Researcher: A valine on one strand of the target sits against a cluster of side chains from helix 3 of a 64-residue minibinder. The target is a peptidase M23 domain-containing protein from the Patescibacteria group.

Its sequence is: MAYRHTPKLDFPLKGYAVDALDFGERGVYAGTDWGVHLGEDVLRRGGTKVYSAGRGKVVYSELHPGSKEKGNWGNVIIIAHKNPKNGKAFFSLYGHLGERFKEKGDRVEIREAIGVVGKANTPENGWWDEEHLHFSIYTGPWEGKVLPGYFKSGQKRTKLSFWKDPSNYIRKYGD

The starting binder is: MSEKTRLIVLMMKKVREFIRRQARKGFTAEQIEARLKKAMPDMYDVLRKDLPLLIKGQIEFVQR

Modeller: That valine is target Val28. None of these binders has been made or assayed, so every structure and outcome here is computed rather than measured. Each design is built on the best one so far, the working design, and compared with it.

Researcher: Binder Thr5, in helix 1, rests against target Asp129. What does T5K do?

Modeller: Predicted affinity is much lower, and no reliable bound arrangement emerges. Lysine might seem a natural partner for the target's acidic loop of Asp129, Glu130 and Glu131, but its long side chain may not fit where the compact threonine sits.

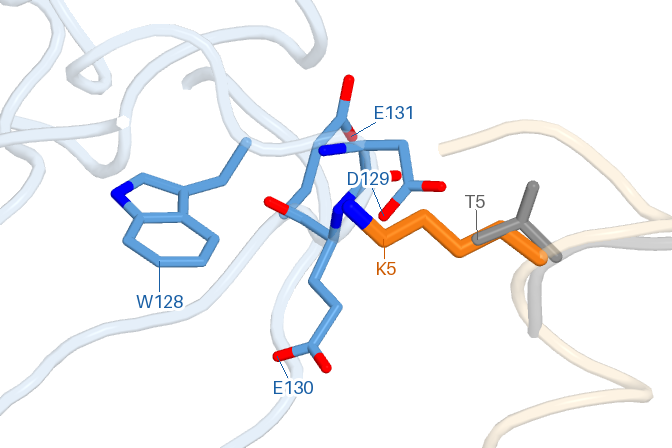
T5K overlaid on the earlier design's pose near target Asp129, Glu130 and Glu131, with the old side chain gray, the new one orange and target residues blue. Dashes in these pictures mark polar contacts in a single prediction; a bond that most other predictions lack is treated as absent in the text.

Researcher: And T5H, at the same contact with target Asp129?

Modeller: That is also a large predicted loss, with the binder's placement uncertain. Histidine can form hydrogen bonds as threonine can, so the bulk of its ring is a likelier problem than its polarity.

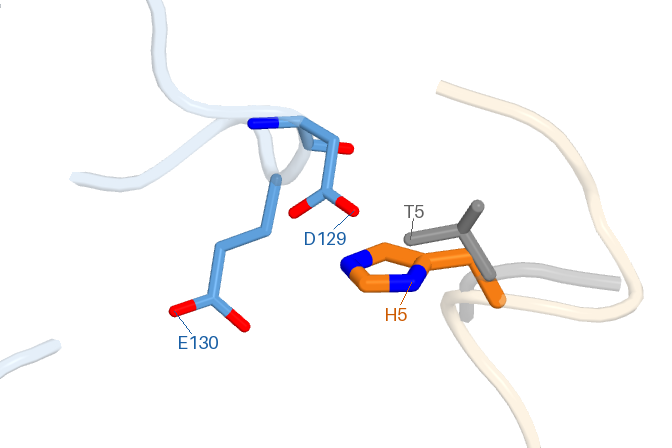
T5H beside target Asp129 and Glu130.

Researcher: Further along helix 1, binder Lys13 lies against target Asp19. How does K13Q fare?

Modeller: It is a far poorer predicted binder, and its contacts cannot be assigned. Glutamine stays polar but gives up the positive charge, which probably helps beside this acidic loop residue. Lys13 stays.

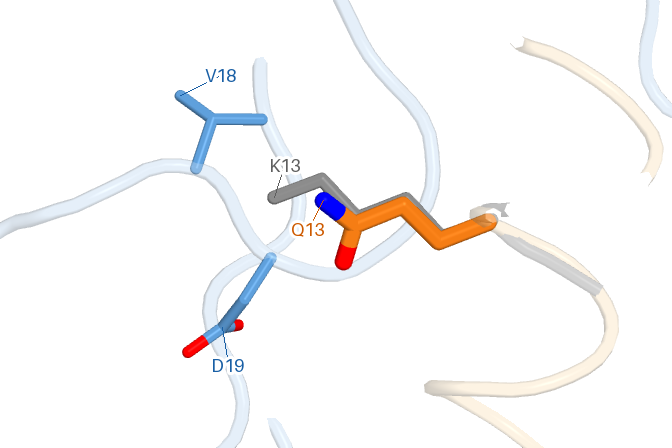
K13Q overlaid on the earlier design's pose, with target Val18 and Asp19.

Researcher: K13V/L53F replaces that lysine next to target Asp19 together with binder Leu53, which touches target Val28 from helix 3. What follows?

Modeller: Predicted binding is sharply reduced, leaving no trustworthy picture of the complex. Valine lacks the charge and reach of lysine, while phenylalanine brings a rigid ring toward Val28. Either or both could be responsible, and neither is kept.

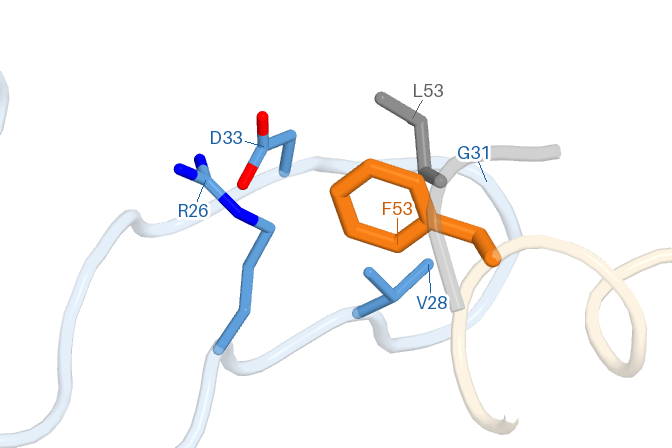
L53F with target Arg26, Val28, Gly31 and Asp33.

Researcher: Binder Met1 nestles against target Leu43, Glu130 and Glu131, and its backbone hydrogen-bonds to Glu131. What about M1H?

Modeller: It is predicted to impair binding severely, and the binder finds no definite position. Histidine has the same backbone, so I suspect what is missed is methionine's flexible, nonpolar side chain, which can mould itself to Leu43.

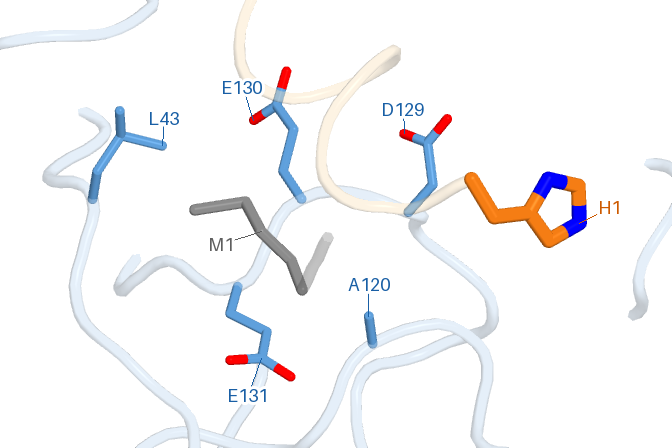
M1H overlaid on the earlier design's pose, with target Leu43, Glu130 and Glu131.

Researcher: Back at binder Thr5, against target Asp129, what happens with T5E?

Modeller: There is a large predicted loss, with no dependable contacts to inspect. The acidic loop may repel glutamate. Since lysine and histidine also fare badly, however, the shared explanation is more likely size or shape than charge. Thr5 stays.

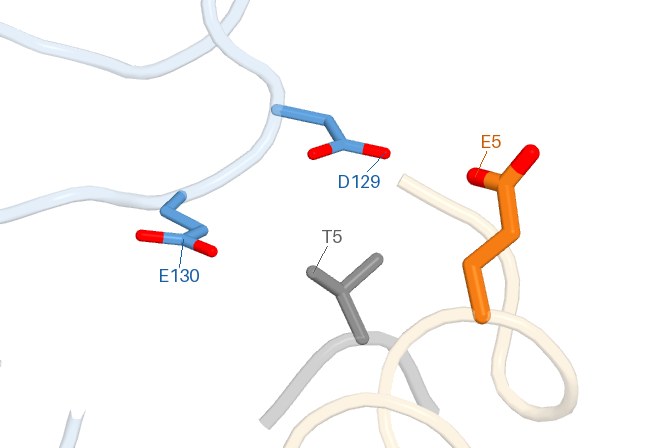
T5E overlaid on the earlier design's pose, next to target Asp129 and Glu130.

Researcher: In helix 3, binder Asp50 touches target Val28 and hydrogen-bonds to the backbone of target Gly31. How does D50N compare?

Modeller: Its predicted affinity is far lower, and how it would dock is unclear. Asparagine is nearly the same size but neutral, which suggests that a charged carboxylate is the better partner for that stretch of backbone. The start remains the working design.

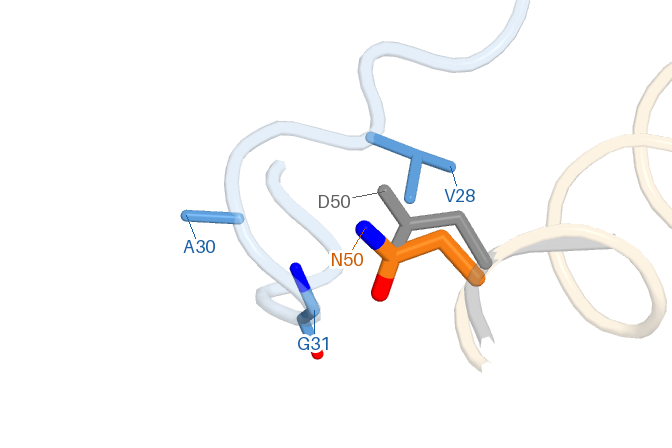
D50N overlaid on the earlier design's pose, with target Val28, Ala30 and Gly31.

Researcher: Its neighbour, binder Leu51, makes no lasting contact with the target. What does L51I do?

Modeller: Predicted binding is improved, and this becomes the working design. Ile51 has no consistent target contact either. Elsewhere, binder Lys56 comes close to target Arg26, a pairing of like charges, so the contacts do not explain the gain. The different branching may adjust the binder's internal packing.

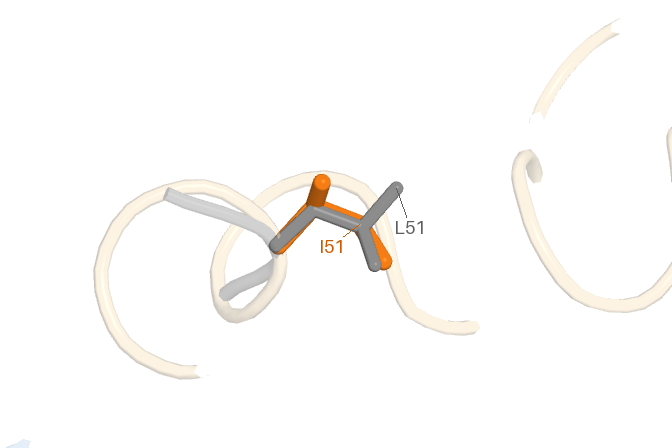
L51I, with no target residue near enough to be drawn.

Researcher: Binder Met12, in helix 1, only grazes target Val28. What comes of M12Q?

Modeller: A large predicted gain, so Gln12 joins Ile51 in the working design. The glutamine hydrogen-bonds to the backbone of Val28, while binder Val9 settles on target Ala20 and leaves target Glu130. The amide probably turns a marginal contact into a directional anchor, supplying a hydrogen-bond donor that methionine's side chain lacks.

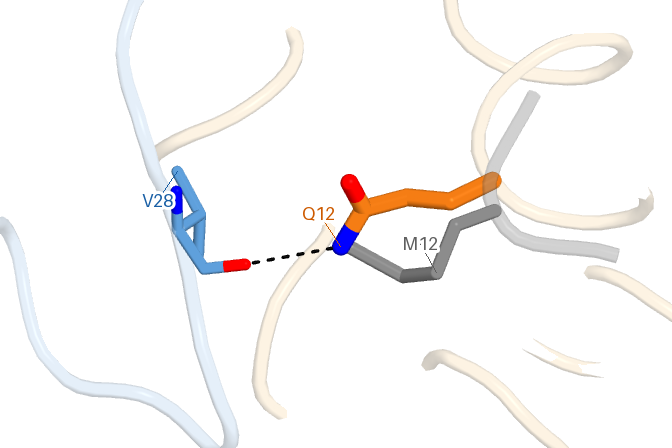
M12Q beside target Val28.

Researcher: With binder Val9 resting on target Ala20 from helix 1, how does V9N do?

Modeller: It is a much poorer predicted binder, without a settled binding mode. Asparagine is similar in size, but alanine's methyl group offers its amide no hydrogen bond to repay the loss of surrounding water. That mismatch is the likely cost, and Val9 stays.

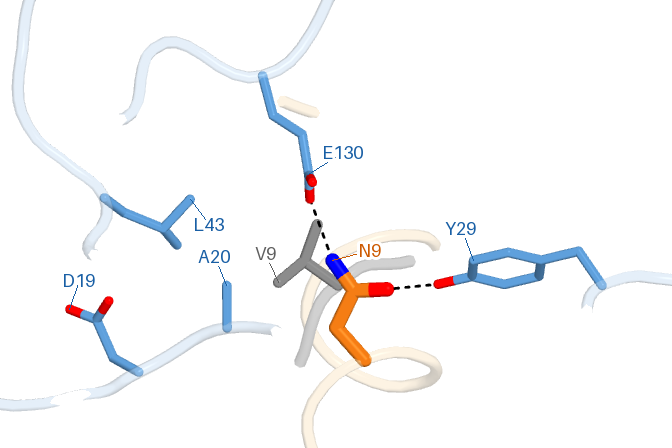
V9N among target Asp19, Ala20, Tyr29, Leu43 and Glu130.

Researcher: D42E/F61Y makes two substitutions in helix 3. Binder Asp42 has no stable target contact, and binder Phe61 lies over target Gly24 and Glu25. What is the result?

Modeller: Predicted affinity is higher, and both are carried forward. Glu42 still has no regular partner on the target, and Tyr61 covers the same strand residues, where glycine leaves room for a flat ring. Those contacts do not account for the gain, and neither substitution can be credited alone.

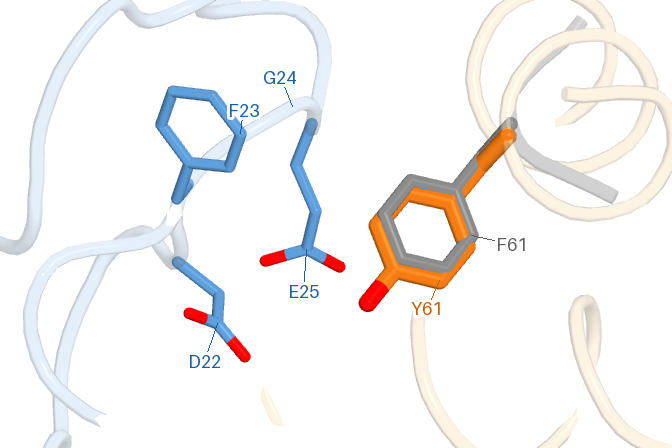
F61Y with target Asp22, Phe23, Gly24 and Glu25.

Researcher: What about D50E, at the binder aspartate that meets target Val28 and the Gly31 backbone?

Modeller: Predicted binding is greatly reduced. Glu50 keeps both interactions, and binder Lys13 gains a hydrogen bond to the backbone of target Val18. However, target Asp129 loses its packing with binder Met1 and its hydrogen bonds with binder Ser2. The extra methylene may shift the binder enough to loosen its N-terminus. Taken with D50N, this suggests both length and charge matter, and Asp50 stays.

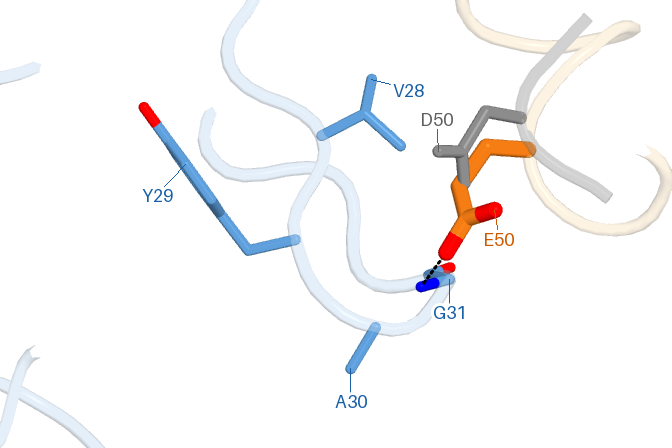
D50E with target Val28, Tyr29, Ala30 and Gly31.

Researcher: Binder Leu54, in helix 3, also presses on target Val28. What does L54A give?

Modeller: A large predicted loss, with the bound geometry unresolved. Alanine suits a helix but is probably too short to cover the valine, and it may leave a gap within the binder too. Leu54 is retained.

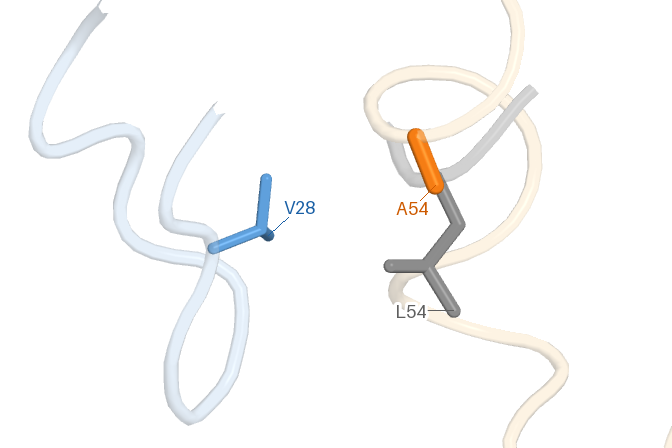
L54A beside target Val28.

Researcher: In the working design, binder Leu53 touches target Val28 and Asp33. How does L53Q fare?

Modeller: Its predicted affinity is much lower. Gln53 still reaches Val28 but loses Asp33, and a polar amide is probably a poor cover for the valine's side chain. Binder Gln12, by contrast, engages that residue's polar backbone.

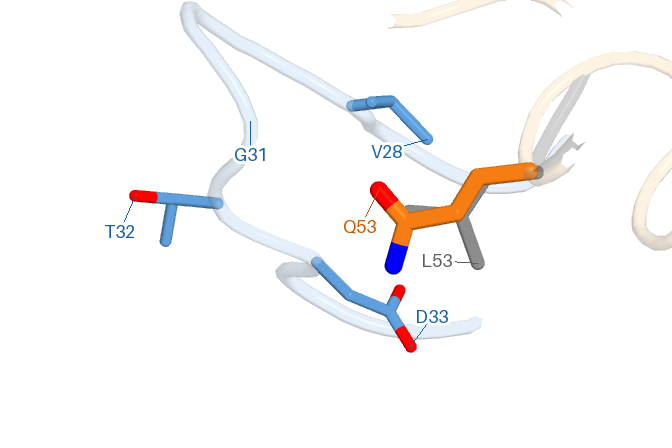
L53Q with target Val28, Gly31, Thr32 and Asp33.

Researcher: Binder Val9 now sits against target Ala20 and Leu43. What happens with V9L?

Modeller: It is predicted to impair binding heavily. Leu9 leaves both partners for target Glu130. Binder Met1 also loses target Leu43 and Glu131, and binder Thr5 loses Glu130. Leucine is nonpolar like valine, but its extra length seems to displace the start of helix 1. Together with V9N, this points to a site that is both tight and hydrophobic.

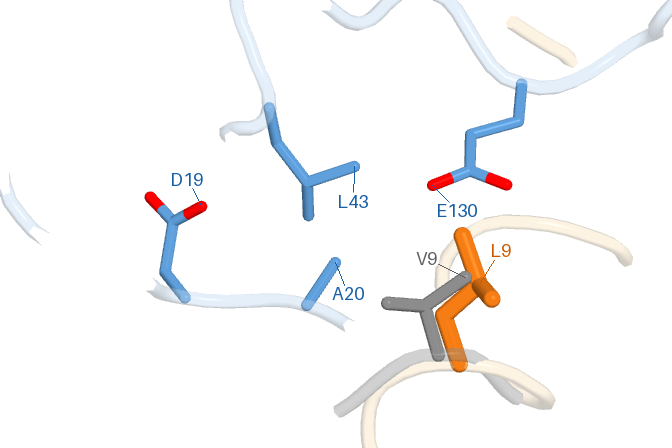
V9L among target Asp19, Ala20, Leu43 and Glu130.

Researcher: And L53Y, replacing the binder leucine on target Val28 and Asp33?

Modeller: That is a poorer predicted binder, though the drop is smaller than with glutamine. Tyr53 keeps both contacts, and binder Lys56 now leans on target Arg26. Farther away, binder Met1, Val9 and Lys13 lose target Glu131, Leu43 and Asp19, respectively. The ring may preserve local packing at the price of unseating helix 1, so Leu53 stays.

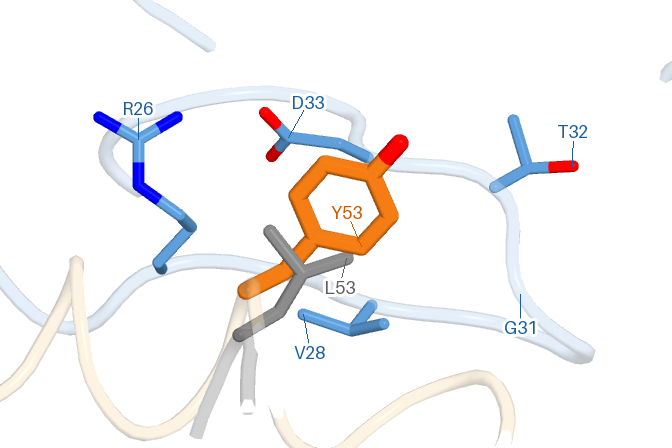
L53Y with target Arg26, Val28, Thr32 and Asp33.

Researcher: Q12I/L53W changes binder Gln12, bonded to the target's Val28 backbone, and binder Leu53, against target Val28 and Asp33. How does it compare?

Modeller: Predicted binding is strongly reduced, and no credible complex emerges. Isoleucine's side chain cannot make the hydrogen bond, and tryptophan may crowd the valine, but their effects cannot be separated. Neither is kept.

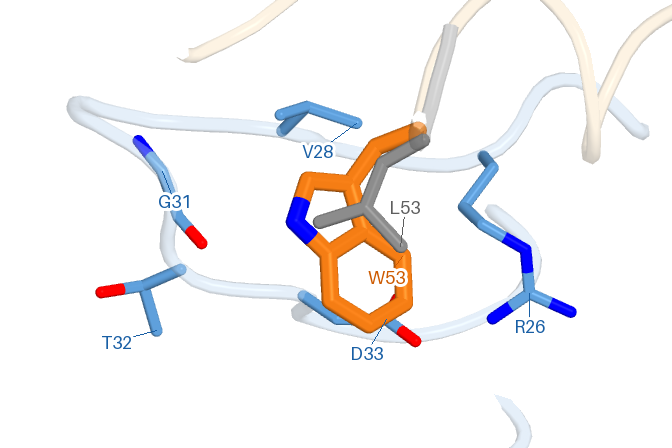
L53W overlaid on the earlier design's pose, with target Arg26, Val28 and Asp33.

Researcher: Which design ranks highest overall?

Modeller: The one carrying M12Q/D42E/L51I/F61Y, a far better predicted binder than the start, with a confidently modelled interface.

Its sequence is: MSEKTRLIVLMQKKVREFIRRQARKGFTAEQIEARLKKAMPEMYDVLRKDIPLLIKGQIEYVQR

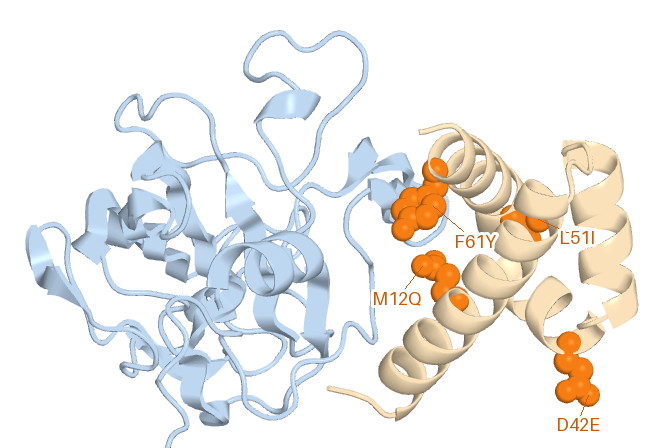
The whole final complex, with the target pale blue, the binder pale orange and side chains that differ from the start as orange spheres.

Researcher: What does this target want from a binder?

Modeller: The predictions favor engaging target Val28 through both its side chain and its backbone. Binder Leu53 and Leu54 provide aliphatic cover, Gln12 supplies the hydrogen bond, and a short, charged Asp50 holds the nearby backbone of target Gly31.

Toward the binder's N-terminus, they favor flexible, nonpolar Met1 against target Leu43, small, hydrophobic Val9 against target Ala20 and Leu43, and positive Lys13 beside target Asp19. Compact Thr5, along with Ser2, hydrogen-bonds to target Asp129.

The best model also has binder Arg16 and Arg20 in salt bridges with target Glu25, binder Gln58 hydrogen-bonded to it, and binder Glu60 paired with target Arg26, though no substitution probes these. An aromatic ring at binder position 61 covers target Gly24 and Glu25.

The predictions argue against larger side chains at binder positions 5, 9, 50 and 53, polar amides at 9 and 53, histidine at 1, trimming Leu54, and removing the charge at 13 or 50. Even a single added methylene can bring a large predicted loss, apparently by disturbing contacts elsewhere along the interface.